The target is a carrier domain-containing protein from Streptomyces: MADNSVPQTFEELRAAVAGRVGLSPAEIGKEDSLFEVGLDSVTAQSLIGSWRRAGLDRPTHEFLDSPTLGGWWRLLAKG

The starting antibody Fv, with its heavy (H:) and light (L:) chains each numbered sequentially: VH: EVKLVESGPELKKPGETVKISCKASGFTFTKYTMNWVKQAPGKGLKWMGWINAGTGKTTYADDFKGRFAFSLETSASTAYLQINNLKNEDTATYFCARAERKFGGLLYWGQGTTLTVSS VL: DIVMTQAPATLSVTPGDRVSLSCRASQSVYGDLYWYQQKSHESPRLLLKYISTSVSGIPSRFSGSGSGSDFTLTINSVEPEDVGMYYCQNNFNNIGTFGGGTKLEIK

Here is the predicted structure of the unmutated complex.
Amino acid sequence: MADNSVPQTFEELRAAVAGRVGLSPAEIGKEDSLFEVGLDSVTAQSLIGSWRRAGLDRPTHEFLDSPTLGGWWRLLAKG
Amino acid sequence: EVKLVESGPELKKPGETVKISCKASGFTFTKYTMNWVKQAPGKGLKWMGWINAGTGKTTYADDFKGRFAFSLETSASTAYLQINNLKNEDTATYFCARAERKFGGLLYWGQGTTLTVSS
Amino acid sequence: DIVMTQAPATLSVTPGDRVSLSCRASQSVYGDLYWYQQKSHESPRLLLKYISTSVSGIPSRFSGSGSGSDFTLTINSVEPEDVGMYYCQNNFNNIGTFGGGTKLEIK
């Protein structure tokens, strides 16, 4: 995974997650459980961690508590 | 159809070594992890760890860091559990299991291999 | 490794009862929580994934709830075939530790 920058749009977020789970972005709905689509906790933490290293000021647990693209986008858009 | 078929029962003495096999079919073996689970007679399930069939990477639960080794024969779609320097407390049924995806809840289970270790 | 604690150890019930089985983790496992049933002399069967999502073919009387480190398996109306052991498991950080189990038996 070469791109570790913080997603700046919902579409960038969706693509980052889709790439990690081997799905097309269209296959992941905004309110689908990310764990159920195959984003395991190690991969999720790695992805969030790369965003935090790139400057995201949100704790990892907030993402894990709300594991949907919609939930993650609300966290990314505000911070 | 996903199937996991384990090798037959084993009877061993303390100090010996056993190697249990788990032959997989019905899926691309190298895309998944194989989990091993111990169940001593009358006891609960104890997760032992996994091996990534694609990379060979292993992870062992804390209680199984030592005498236990996971390995693969990828050309035969087979995972192995080896237990060295057998002890009486190794008497158990050993399951192989695969998650629905690479990780997660264990959806597919072998039938179990019974190991008896007696002096 | 995360410690999973199940209670009660044994639960004796009458068919038709609504029962709840407790599972607690030593730290938050978020949604990475699974429930299994094991009948006598059988391999375990995955019942619920991600706390509450039913696996295909599992009767609707099995439901899951909870969050963080505190989880419940509920059987709305126990059937005689539900006799067996029930285990919770987390897979947080790809370490798949089981609880000690709850034995469900019929009075």
């Amino acid at each position: 995974m070469a791109d570790n920058s913080v997603p700046q749009t919902f579409e960038e977020l969706r693509a980052a997650v889709a790439g990690r789970v081997g799905l097309s972005p269209a296959e992941i709905g905004k309110e689908d459980s990310l764990f159920e689509v195959g984003l395991d906790s190690v991969t999720a933490q790695s992805l969030i961690g790369s965003w935090r290293r790139a400057g995201l000021d949100r704790p990892t647990h907030e993402f894990l508590d709300s594991p949907t693209l919609g939930g993650w986008w609300r966290l990314l858009a505000k911070g | 159809e996903v199937k996991l078929v384990e090798s037959g029962p084993e009877l061993k003495k303390p100090g010996e070594t056993v190697k249990i096999s788990c032959k997989a079919s019905g899926f691309t073996f190298t895309k998944y992890t194989m989990n091993w689970v111990k169940q001593a007679p009358g006891k609960g399930l104890k997760w032992m760890g996994w091996i990534n069939a694609g990379t060979g990477k292993t992870t062992y639960a804390d209680d199984f860091k030592g005498r236990f080794a996971f390995s693969l024969e990828t050309s035969a779609s087979t995972a192995y559990l080896q237990i060295n320097n057998l002890k009486n407390e190794d008497t158990a049924t050993y399951f192989c299991a695969r998650a629905e995806r690479k990780f997660g809840g264990l959806l597919y289970w072998g039938q179990g291999t019974t190991l008896t270790v007696s002096s | 490794d995360i410690v999973m604690t199940q209670a009660p150890a044994t639960l004796s019930v009458t068919p038709g009862d609504r029962v709840s089985l407790s599972c607690r983790a030593s730290q938050s496992v978020y949604g990475d929580l699974y429930w299994y049933q094991q009948k006598s002399h059988e391999s375990p069967r995955l019942l619920l994934k991600y706390i509450s999502t039913s696996v295909s073919g599992i009767p609707s009387r099995f439901s899951g709830s909870g969050s963080g480190s505190d989880f419940t398996l509920t059987i709305n109306s126990v059937e005689p075939e539900d006799v067996g052991m029930y285990y919770c498991q987390n897979n947080f950080n790809n370490i798949g530790t089981f609880g000690g189990g709850t034995k469900l038996e019929i009075k």

All structures and binding outcomes here are predictions from modeling, not measurements.

## Step 1: Adding acids

The H:K57->E/L:N91->D variant was predicted to bind less tightly than the start, which remained the working design. H:K57 had made no lasting target contact, and L:N91 had only grazed the target's S41. The variant could not be placed reliably, and the old contacts don't explain the loss.

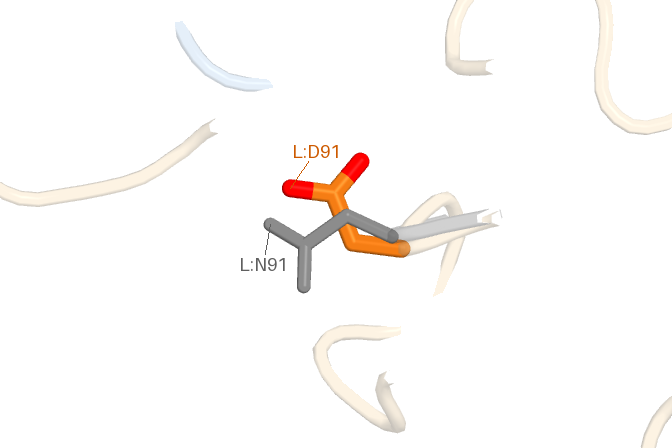
L:N91->D overlaid on the earlier pose, old side chain gray and new orange, with no target residue (blue in other close-ups) near enough to draw. Dashes in these pictures mark polar contacts in a single prediction; the discussion ignores those that don't recur across predictions.

## Step 2: Both CDR1 loops

After H:T33->V/L:D32->L, predicted binding deteriorated. Both mutations made polar side chains hydrophobic. H:T33 had no steady target partner and L:D32 just brushed the target's S41, so without a dependable new pose the cause was unclear.

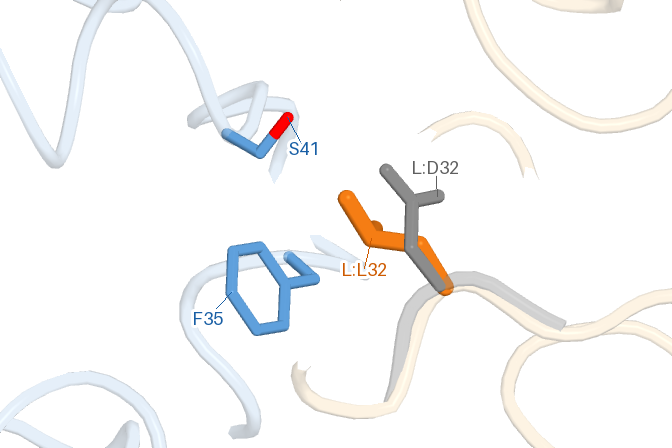
L:D32->L overlaid on the earlier pose, beside target F35 and S41.

## Step 3: Arginine out, arginine in

Think of H:R101->I/L:Y30->R as a predicted downgrade. H:R101, in CDR-H3, had hydrogen-bonded to the backbone of target E36 and rested against V37 and G38. L:Y30, in CDR-L1, had covered target H61, L64 and D65. The new contacts were uncertain, but isoleucine's side chain cannot hydrogen-bond and arginine lacks a ring, so either mutation could have hurt.

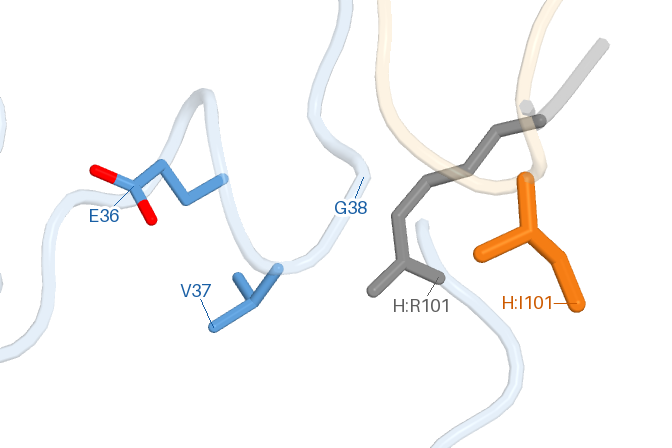
H:R101->I overlaid on the earlier pose, with target E36, V37 and G38.

## Step 4: Neighbors in CDR-L3

Basically, L:F92->M/L:N93->E pushed predicted binding downward. L:F92 had nestled against target S41, Q45 and L64, while L:N93 hydrogen-bonded to Q45 and, through its own backbone, to S41. No clear pose emerged. A flexible chain and an acid may suit this helical patch less well than a ring and a neutral amide.

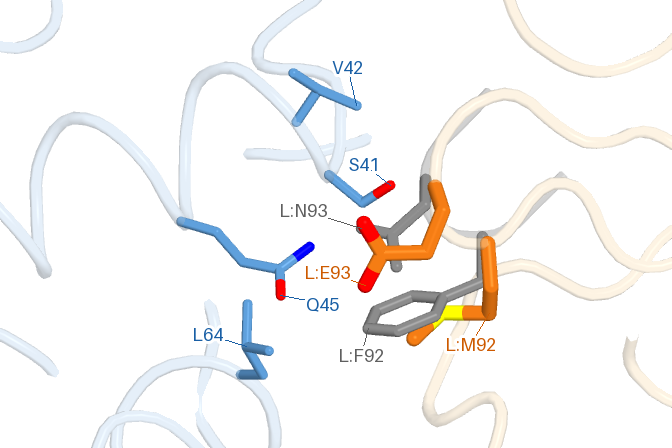
L:F92->M/L:N93->E overlaid on the earlier pose, with target S41, V42, Q45 and L64.

## Step 5: Both CDR3 loops

The complex with H:R101->H/L:F92->I was predicted to be weaker than the working design's. Its geometry was uncertain, but histidine may fall short of the target's E36 backbone, and branched isoleucine may not match phenylalanine's fit against target Q45 and L64.

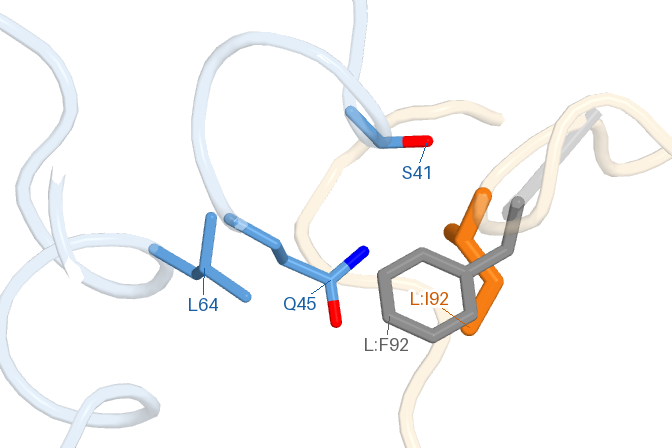
L:F92->I overlaid on the earlier pose, near target S41, Q45 and L64.

## Step 6: A ring and an amide

Modeled binding declined after H:R101->F/L:D32->Q. Phenylalanine cannot reproduce arginine's hydrogen bond to target E36, and glutamine removed a charge near target S41. With no trustworthy pose, neither could be singled out.

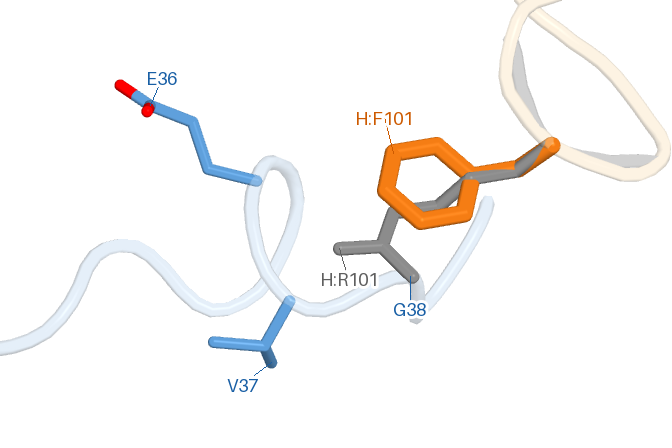
H:R101->F overlaid on the earlier pose, beside target E36, V37 and G38.

## Step 7: Within CDR-H3

H:R101->E/H:F103->G amounted to a computed downgrade. Glutamate put a negative charge where arginine had met the acidic target residue E36, and glycine removed the ring that had leaned on target D40. Repulsion and lost packing are plausible causes, though the variant's placement was unresolved.

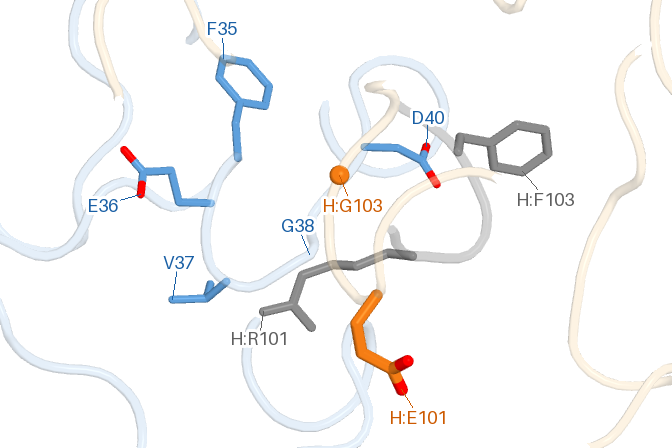
H:R101->E/H:F103->G overlaid on the earlier pose, with target F35 through G38 and D40.

## Step 8: Recombining mutations

H:K57->E/L:D32->L pushed predicted binding sharply upward, and the variant became the working design. Where L:D32 had skimmed target S41, L:L32 packed against target F35, whose ring is a natural partner for leucine. In CDR-H2, H:E57 made no lasting target contact, like the lysine before it.

The new hydrophobic contact is a tempting explanation, but each mutation had appeared in a losing pair, in step 1 or 2. Their effects may depend on context, and the credit belongs to the combination.

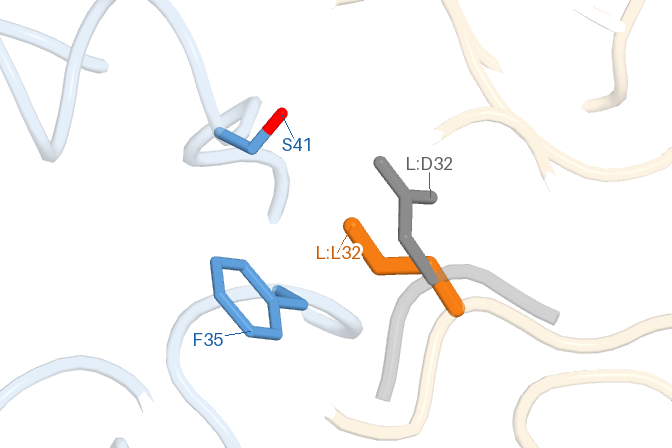
L:D32->L with target F35 and S41.

## Step 9: Amides to acids

The H:N52->D/L:N91->D variant was predicted to bind more tightly than the working design, and replaced it. H:52, in CDR-H2, still had no steady target contact, and L:91 still only grazed target S41. The contacts don't explain this gain, or why L:N91->D fared differently in step 1's pairing.

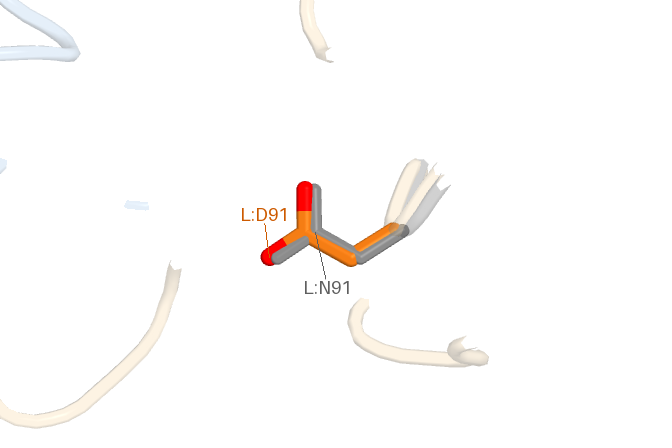
L:N91->D, with no target residue close enough to show.

## Step 10: Proline and asparagine

After H:T28->P/L:D91->N, predicted binding deteriorated badly. H:T28, in CDR-H1, had no regular target partner, L:D91 had scarcely reached target S41, and no reliable pose followed. Proline may have strained its loop, or the aspartate may have mattered indirectly.

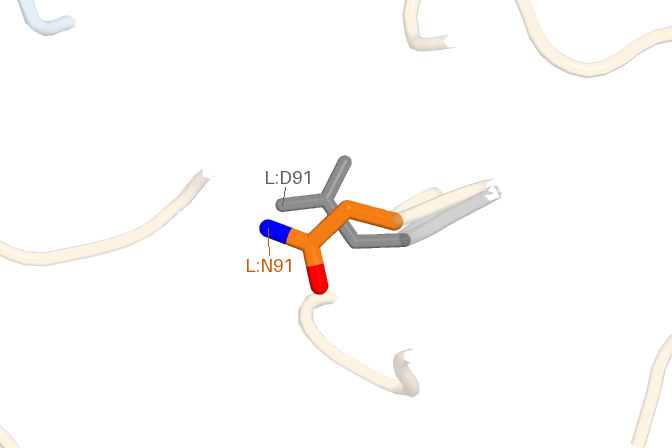
L:D91->N overlaid on the earlier pose, with no target residue in drawing range.

## Step 11: Smaller and larger

Think of L:N93->S/L:N94->W as a major predicted downgrade. L:N93 had hydrogen-bonded to target S41 and Q45. L:N94 had sat against target V42 and, by this stage, hydrogen-bonded to D40. The new arrangement was uncertain, but serine may be too short to reach Q45, and tryptophan too bulky for this spot.

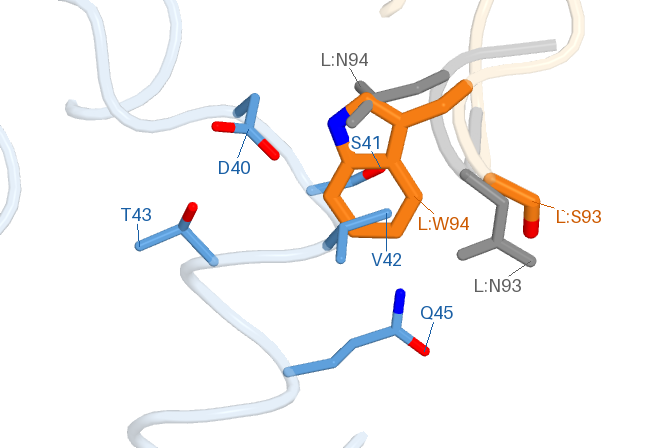
L:N93->S/L:N94->W overlaid on the earlier pose, with target D40 through T43 and Q45.

## Step 12: Branched side chains

Basically, H:R101->V/L:F92->I drove modeled binding far down. H:V101 touched target G38 but lost arginine's hydrogen bond to E36 and its contact with V37. L:I92 merely brushed target S41 and Q45 and no longer reached L64. Both replacements appeared too short to keep the original contacts.

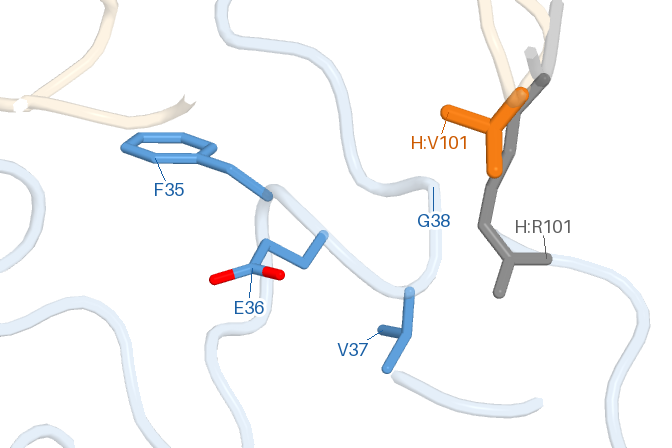
H:R101->V with target F35, E36, V37 and G38.

## Step 13: Replacing aromatics

The H:F103->I/L:Y30->R variant was expected to bind far less tightly than the working design. H:F103 had rested on target D40, and L:Y30 on target H61, L64 and D65. The new contacts could not be assigned. Arginine might seem a good match for D65, yet both pairs containing L:Y30->R lost, hinting that ring packing matters more here.

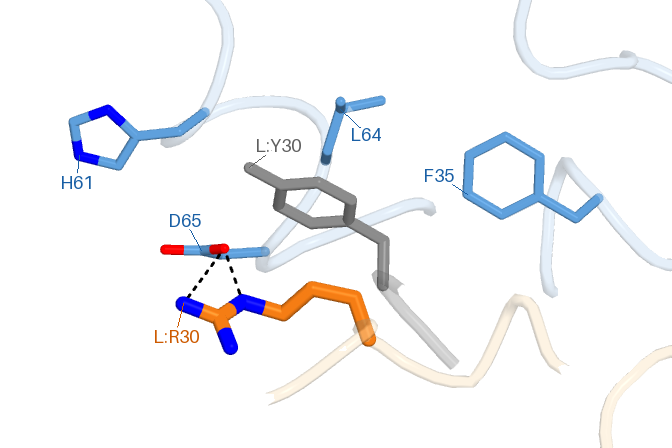
L:Y30->R with target F35, H61, L64 and D65.

## Step 14: Lysine and aspartate

Predicted binding fell steeply after H:E57->K/L:L32->D. Undoing step 8 put a charge in place of the leucine against target F35 and left no convincing pose. This supported the pair's value, again without separating the leucine from the noncontacting H:E57.

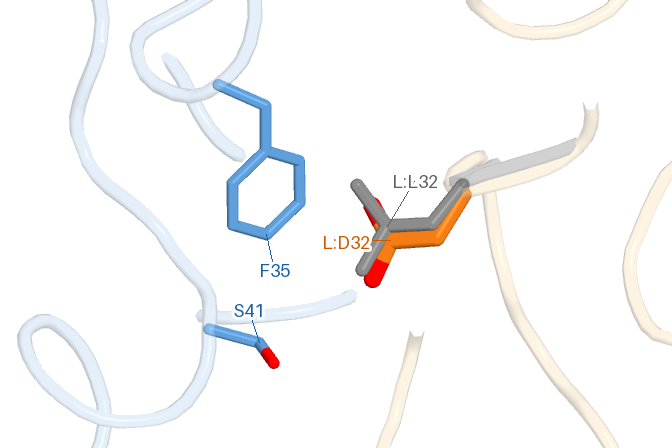
L:L32->D overlaid on the earlier pose, near target F35 and S41.

## Step 15: A pair of prolines

L:Y30->P/L:F92->P was a large downgrade in computed binding. The original rings had both met target L64 and together spanned S41, Q45, H61 and D65. The variant's position was unclear, but prolines offer less surface and may also have bent the loops.

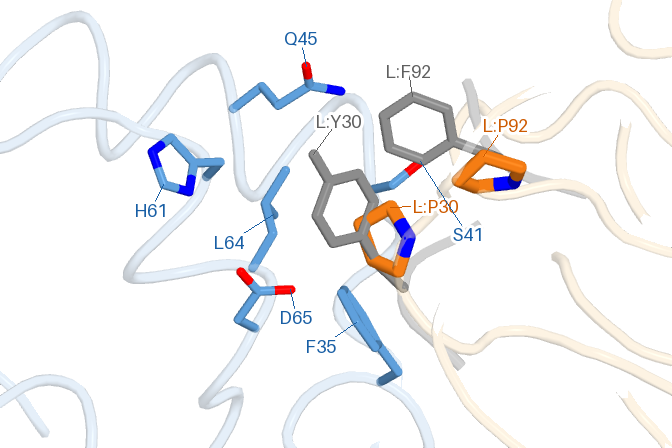
L:Y30->P/L:F92->P overlaid on the earlier pose, with target F35, S41, Q45, H61, L64 and D65.

## Step 16: Serine and leucine

H:R101->S/L:F92->L sent predicted binding sharply downward. H:S101 kept none of arginine's hold on target E36 and V37. L:L92 lost target Q45 and L64 and only skimmed S41, suggesting that hydrophobicity alone is not enough there. The unchanged L:T53 also lost its hydrogen bond to target E36, so the disruption spread beyond the mutated sites.

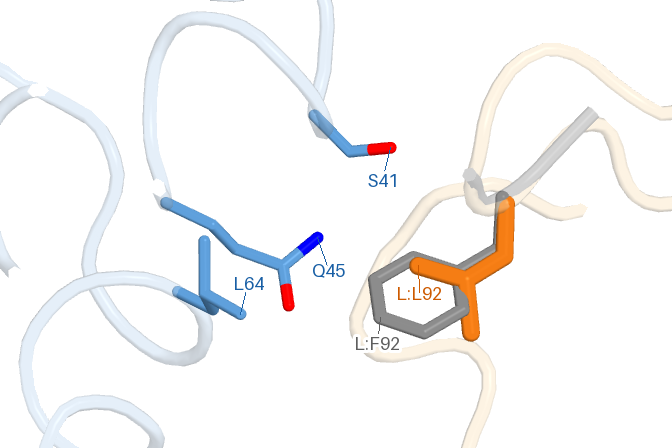
L:F92->L with target S41, Q45 and L64.

## Step 17: CDR-H3 and CDR-L2

The complex with H:F103->L/L:Y50->D was predicted to be much weaker than the working design's. L:Y50 had lain against target F35 and E36 and hydrogen-bonded to F35's backbone. No dependable pose emerged, but aspartate could repel E36, while leucine might cover target D40 less well than H:F103 did.

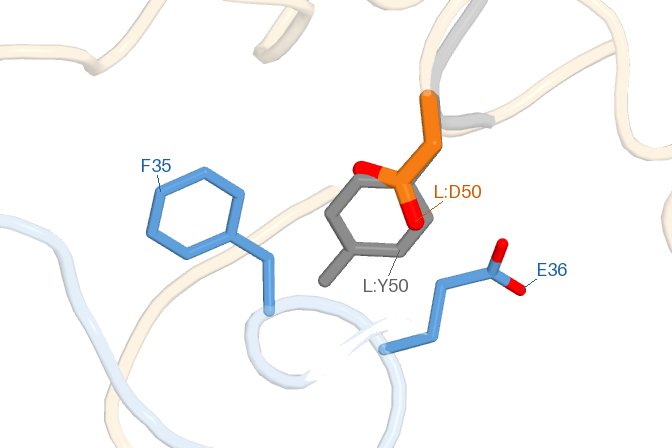
L:Y50->D overlaid on the earlier pose, beside target F35 and E36.

## What this target wants

The best design came from step 9, carried H:N52->D/H:K57->E/L:D32->L/L:N91->D, and had a confidently modeled interface with far better predicted binding than the start.

Its sequence: VH: EVKLVESGPELKKPGETVKISCKASGFTFTKYTMNWVKQAPGKGLKWMGWIDAGTGETTYADDFKGRFAFSLETSASTAYLQINNLKNEDTATYFCARAERKFGGLLYWGQGTTLTVSS VL: DIVMTQAPATLSVTPGDRVSLSCRASQSVYGLLYWYQQKSHESPRLLLKYISTSVSGIPSRFSGSGSGSDFTLTINSVEPEDVGMYYCQNDFNNIGTFGGGTKLEIK

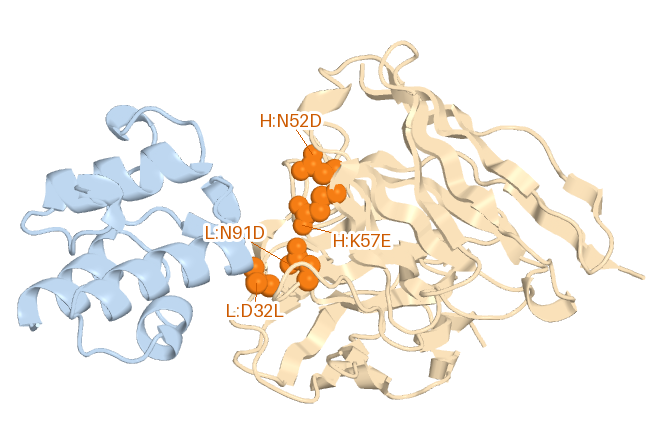
The final complex, target pale blue and binder pale orange, with side chains that differ from the start as orange spheres.

The predictions favor aromatic rings across the interface: L:Y30 against target H61, L64 and D65, L:F92 against S41, Q45 and L64, L:Y50 against F35 and E36, and H:F103 against D40. They also favor hydrophobic L:L32 beside target F35, together with H:E57. The acidic pair H:D52 and L:D91 helped in that background, for reasons the contacts don't reveal.

Around this packing, the models favor well-placed hydrogen bonds: the long H:R101 to target E36's backbone, L:Y50 to F35's backbone, and the small polar L:T53 to E36, L:N93 to S41 and Q45, and L:N94 to D40.

They argue against replacing H:R101, trading the rings for aliphatic or charged side chains, introducing prolines into the loops, or altering the asparagines at L:93 and L:94. Because every mutation came with a partner, these preferences are firmer for the combinations than for any single residue.